The starting design is a 126-residue nanobody that sits across the beta strands and neighbouring loops of ThiS, a bacterial thiamine biosynthesis protein. Nothing here is measured: structures and binding effects are all predictions.

The target sequence: MSKIKIILNGEEKEVNEKSTVKEILGILKLKSPMLVVEKNLEIVQKDQYENCYLQDGDKIEVVSFFGGG

The starting nanobody, numbered sequentially rather than by an antibody scheme: QVQLVESGGGLVQAGDSLRLSCAASGRTDNIRFIAWFRQAPGKEREFVAAIYLLAGSTYYADSVRGRFTISKDNAKNTVNLRMNSLKSEDTAIYYCAAFLRGGGISGSDPSNYSYWGQGTQVTVSS

Co-folded model of the target and the binder:
Amino acid sequence: MSKIKIILNGEEKEVNEKSTVKEILGILKLKSPMLVVEKNLEIVQKDQYENCYLQDGDKIEVVSFFGGG
Amino acid sequence: QVQLVESGGGLVQAGDSLRLSCAASGRTDNIRFIAWFRQAPGKEREFVAAIYLLAGSTYYADSVRGRFTISKDNAKNTVNLRMNSLKSEDTAIYYCAAFLRGGGISGSDPSNYSYWGQGTQVTVSS
């Protein structure tokens, strides 16, 4: 399986070629209902996570907001 | 570098409204979102609201949802917090803070914010 390099929250990360945003969120084990994902300065909507494929050099920013911790 | 300056705090009565402003200056192009936090005496800073600068989407703590509105004014380069129906439990020092790209995972964790204003006092008397 070929690997690509992305920048995730400012840090380089190797992921499989053809990885999706949903797969990155699974790797981070994020379960918060209030996630915001940005790819290359564009918001990725939740309904696009499975269809949003990563490319070499993509800059991904993930943040969660929660109501109590 | 980013500088943030809050204004608009004061003493008001319960039920009143108040508008806070956060003026941002410097290199603001790396900011993902601006948030307001507040800190009451003896308590930790708590998340109040955030606005994502690129898309304008907003996020609120449950305790203020429906009463507070965060917005941006691009002409003045400010982020504003309109606080309606104020309660005594809203009494706190209010801080604006900037979350940069490359920050941590949690937007409600104050330790993940890179730049902070000095704060503005809001006091709500009953």

The binder's F33, F47, A50 and Y59 surround target F65, while its R32 and R101 form salt bridges to an acidic patch, target E38 and E61. CDR3 lies alongside target S64, hydrogen-bonding backbone to backbone.

Binder I31 has no steady target contact, and I105 rests on target L30. What affinity change is expected from I31T with I105L? An increase, so both enter the parent sequence, the best design so far. T31 still makes no steady contact, while L105 shifts to target L28 and adds a hydrogen bond to S64. Leucine looks the likelier contributor, though the pair is not separated.

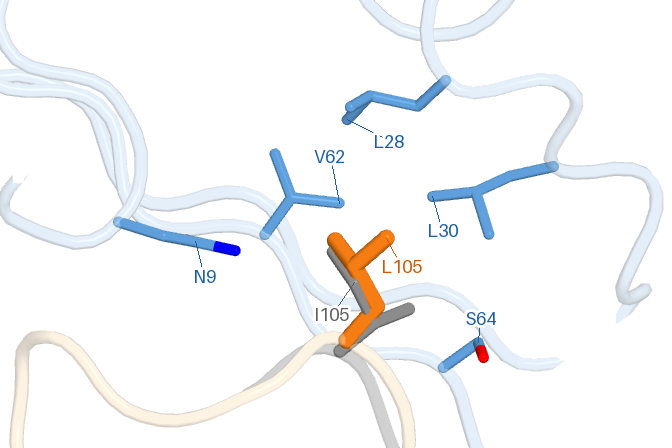
I105L near target L28, L30 and S64, with the old side chain gray, the new one orange and target residues blue. Throughout, dashed lines are the polar contacts of just the one model drawn; the text counts only contacts that most of the models share.

In CDR2, Y52 touches target V36 and I43 and hydrogen-bonds to E38. If we introduce Y52R, what happens to binding? It is predicted to decrease. Arginine gains a salt bridge with target E38 but leaves V36, suggesting that charge cannot replace the ring's hydrophobic packing.

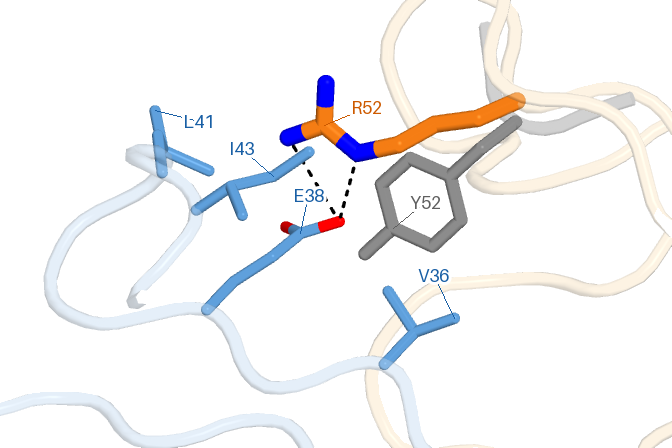
Y52R beside target V36, E38 and I43.

In CDR3, G104 grazes target N9, V62 and V63, and S106 meets target F66. Is the G104H/S106A mutant a stronger or weaker binder than the parent sequence? Weaker, by prediction. Histidine finds no firm contact and alanine loses target F66, so either could be responsible.

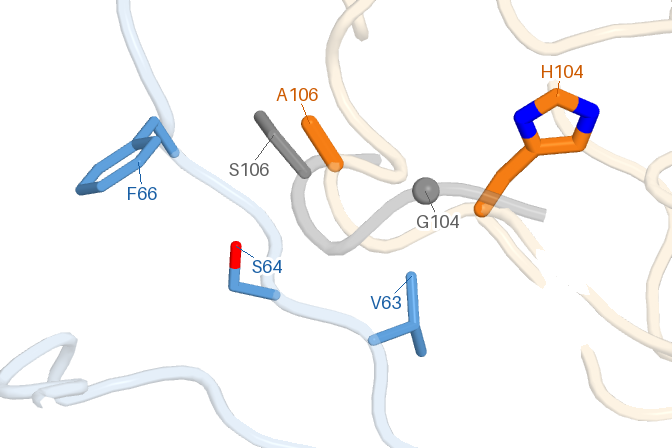
G104H and S106A with target V63, S64 and F66.

Further along CDR3, S108 hydrogen-bonds to the backbone of target F66. Does S108N reduce affinity? No, it raises the computed affinity and is kept. Asparagine preserves that bond and also lies against target F65 and F66, which may explain the gain in this setting.

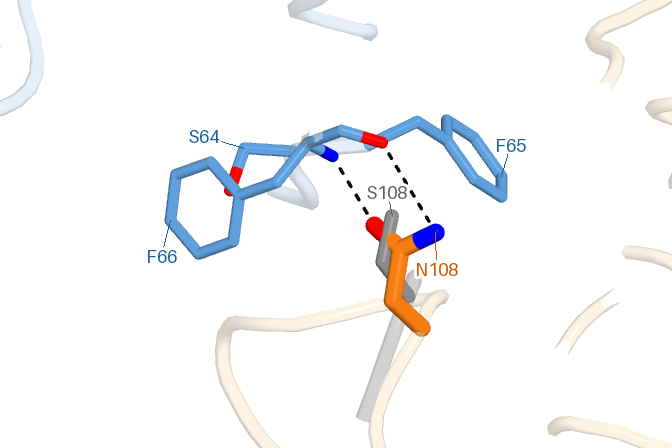
S108N beside target S64, F65 and F66.

F33 in CDR1 contacts target V63 and F65, and binder L105 contacts target L28. How does the F33Y/L105V mutant compare with the parent sequence? Its predicted affinity falls far short. Tyrosine keeps the same partners, while valine trades target L28 for L30 and loses a hydrogen bond to S64. Valine's shorter reach is a plausible cause, but the added tyrosine hydroxyl could also cost.

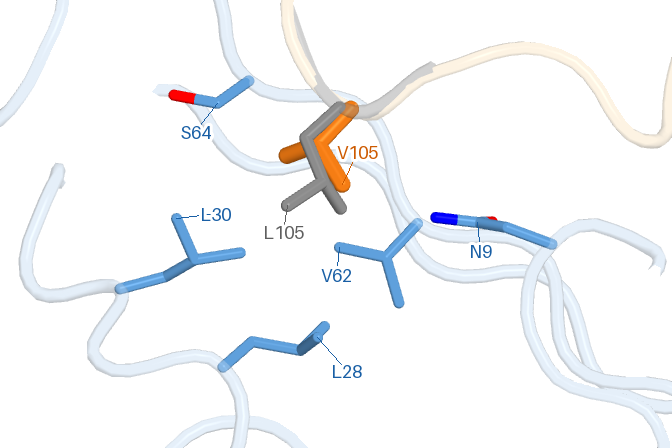
L105V near target L28, L30 and S64.

R32 in CDR1 touches target V63 and forms a salt bridge with E61, while binder G107 bonds to the backbone of target S64. What happens when the binder carries R32F and G107Y? Modelled binding deteriorates. F32 spreads over target V36, E38, E61 and V63 without the salt bridge. Y107 reaches target F65, which loses binder F33 and A50, hinting that the new ring crowds them out.

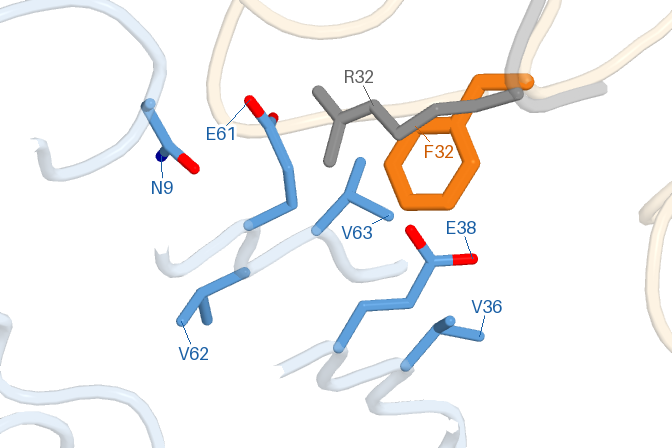
R32F among target V36, E38, E61 and V63.

G102 in CDR3 hydrogen-bonds through its backbone to target E61. What affinity change is expected from G102H? A large decrease. Histidine adds contacts with target N9, G10 and E61, yet binder L54 loses target E38, E42 and I43. Perhaps making room for the ring shifts the nanobody and loosens CDR2.

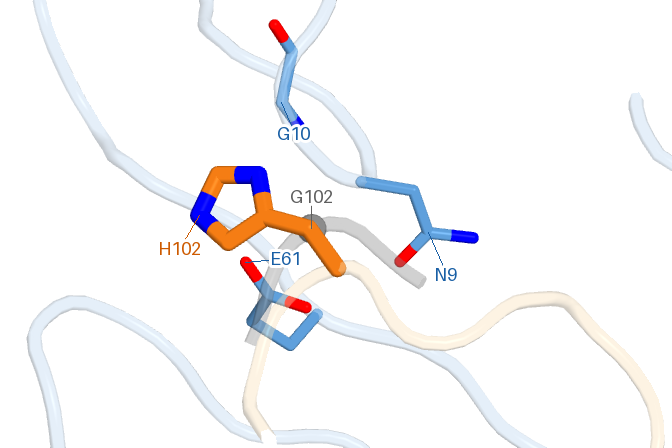
G102H beside target N9, G10 and E61.

Binder R32 still pairs with target E61 and touches V63. Suppose we introduce R32M: what happens to binding? It is predicted to increase, and the mutation joins the parent sequence. Methionine covers target V36, E38, E61 and V63, while binder F33 gains target V36 and binder L105 gains target V62. Despite the nearby acids, a flexible hydrophobic chain seems to suit this spot better than a charge.

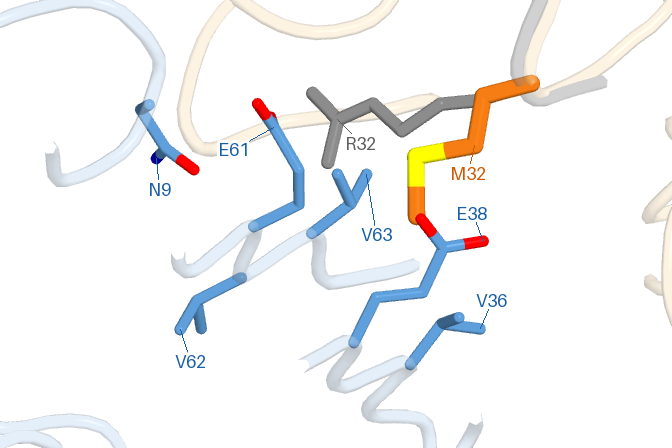
R32M among target V36, E38, E61 and V63.

Binder G102 holds target E61 by its backbone alone. Is the G102Y mutant stronger or weaker than the parent sequence? Weaker, as computed. Tyrosine keeps the bond and leans on target N9, G10 and E61. These contacts do not explain the loss, though the loop may need a small residue here.

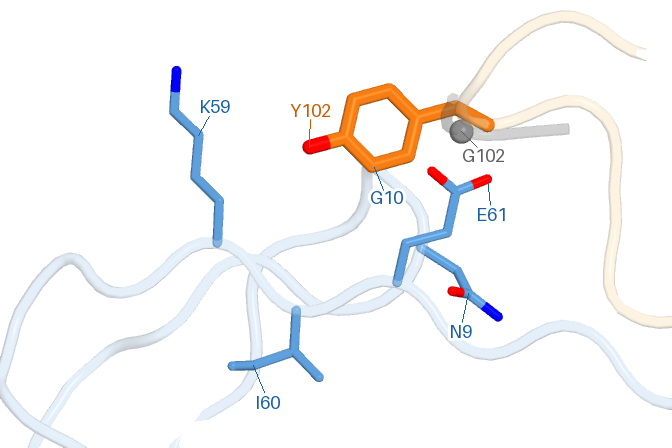
G102Y near target N9, G10 and E61.

Y59 in CDR2 lies against target M34, V36 and F65, and binder G102 bonds to target E61. Does Y59F with G102S reduce affinity? No, predicted affinity is about unchanged, and the parent sequence stays. Phenylalanine keeps the ring's contacts, so the hydroxyl appears dispensable. Serine seems small enough to fit, although its new hydrogen bonds to target G10 and E61 bring no evident gain.

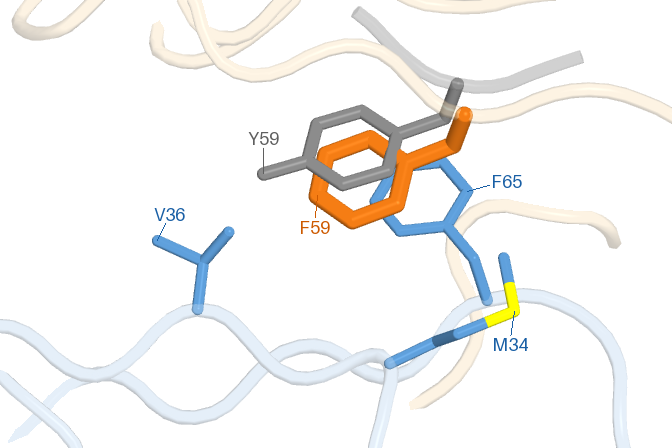
Y59F against target M34, V36 and F65.

Binder M32 spans target V36, E38, E61 and V63, and binder G107 pairs with target S64. How does the M32L/G107I mutant compare with the parent sequence? It falls short in modelled affinity. Leucine only brushes the surface. Isoleucine contacts target V63 and F65, and binder F33 and A50 again lose F65. Poorer packing at 32 and crowding at 107 are both plausible.

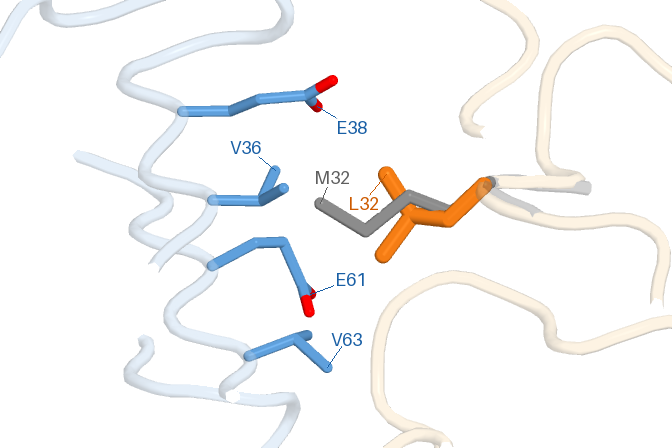
M32L among target V36, E38, E61 and V63.

Binder Y52 covers target V36, E38 and I43, while G104 skims the target. What happens when the binder carries Y52R and G104N? Binding is expected to deteriorate sharply. Arginine again gives up target V36 while forming a salt bridge with E38, and asparagine makes only glancing contact. The drop is larger than with Y52R alone, but the parent sequence has also changed, so asparagine's share is uncertain.

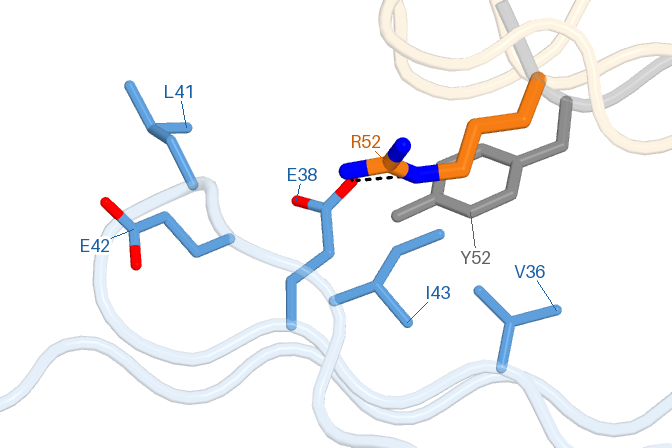
Y52R with target V36, E38, L41 and I43.

L54 in CDR2 rests on target I43. What affinity change is expected from L54S? None to speak of, so leucine stays. Serine leaves target I43 and just grazes E38, suggesting that this leucine contributes little in the current design.

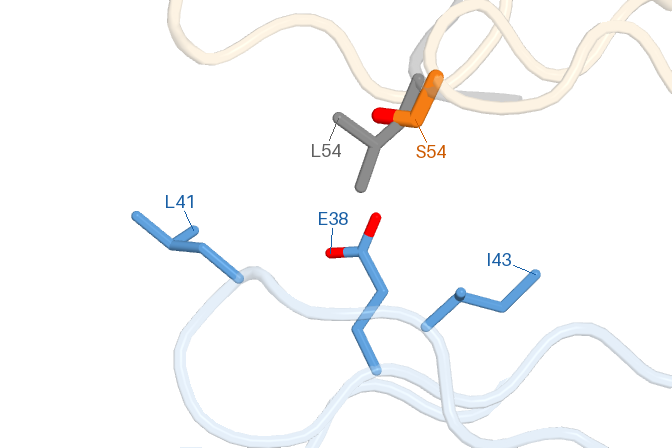
L54S near target E38, L41 and I43.

Binder L105 nestles against target L28 and V62, and both it and G107 bond to target S64. If we introduce L105W and G107S, what happens to binding? It decreases greatly in the prediction. Tryptophan adds target L8, N9 and L30 but loses a hydrogen bond to S64. Serine touches target F65, which binder N108 no longer does. Added bulk at either position may distort the loop.

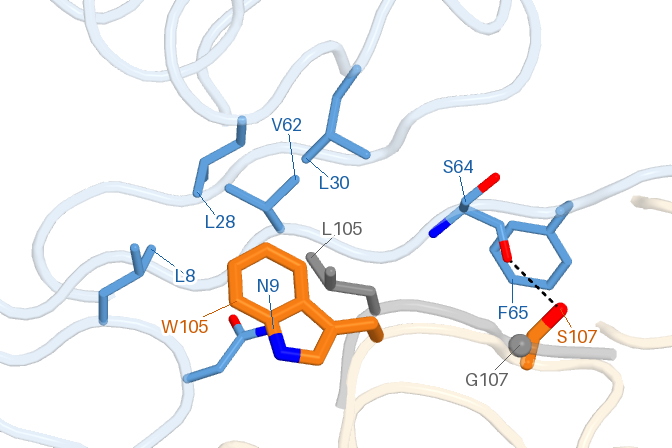
L105W and G107S with target L8, L28, L30, S64 and F65.

With binder L105 on target L28 and V62, is the L105F mutant stronger or weaker? Neither: it is predicted to be about on par, and leucine remains. Phenylalanine adds target L8 and N9 while preserving the hydrogen bonds to S64. The site apparently accepts a ring without rewarding it.

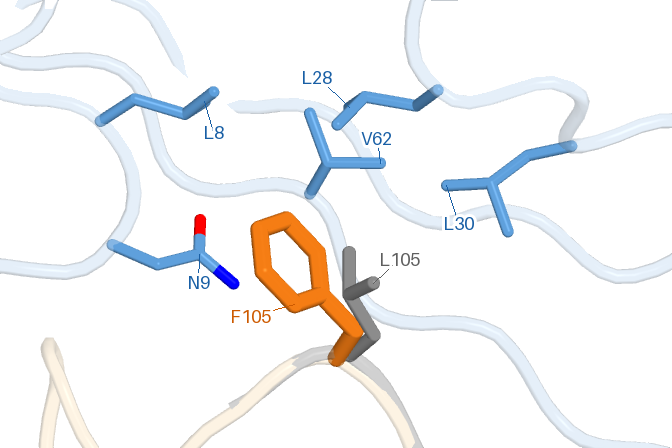
L105F among target L8, N9, L28 and V62.

Binder N108 touches target F65 and F66 and bonds to the F66 backbone. Does the reversion N108S reduce affinity? No, computed affinity stays about level, and asparagine is retained. Serine keeps the bond and loses the packing. The earlier advantage of asparagine may therefore depend on the surrounding sequence, or be less secure than it looked.

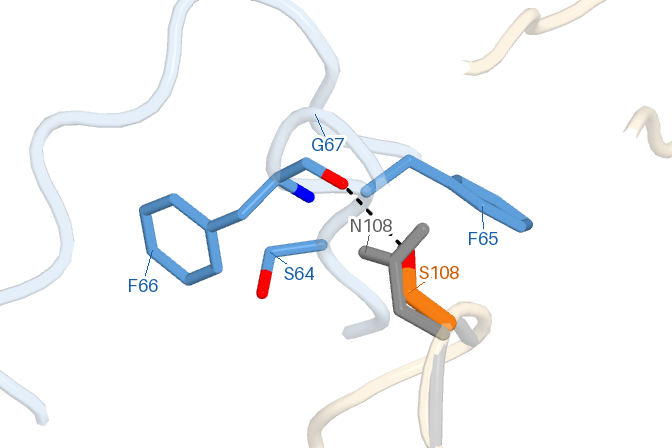
N108S beside target F65, F66 and G67.

The best design overall carries I31T, R32M, I105L and S108N. It is predicted to bind far better than the start, with a confidently modelled interface.

Its sequence: QVQLVESGGGLVQAGDSLRLSCAASGRTDNTMFIAWFRQAPGKEREFVAAIYLLAGSTYYADSVRGRFTISKDNAKNTVNLRMNSLKSEDTAIYYCAAFLRGGGLSGNDPSNYSYWGQGTQVTVSS

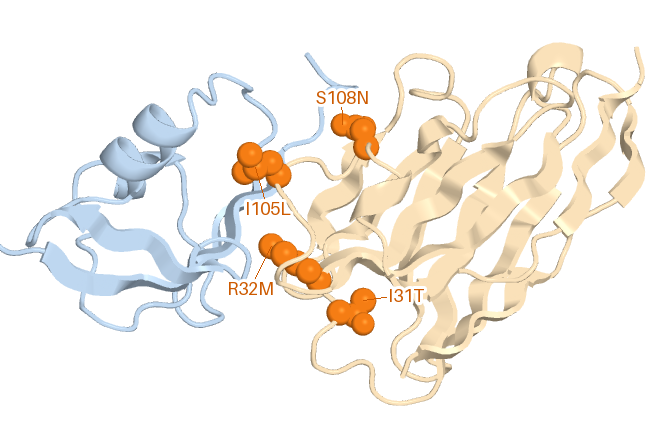
The final complex, with the target pale blue, the binder pale orange and side chains that differ from the start as orange spheres.

So what does ThiS want from a binder? The predictions favor hydrophobic cover over target V36, V63 and F65, supplied by methionine at binder position 32 and aromatic rings at 33, 47, 52, 59 and 99. Binder Y52 and R101 give target E38 its polar partners. At binder 105, leucine or phenylalanine reaches target L28 while preserving the backbone bonds to S64. At 108, asparagine or serine bonds to target F66.

The predictions also favor keeping CDR3 slim, with glycine or serine at 102 and probably glycine at 104 and 107, although those two are only ever changed alongside other mutations. They argue against rings at 102, arginine at 52, and bulk that disturbs the binder's grip on target F65, even when the new side chain adds contacts of its own.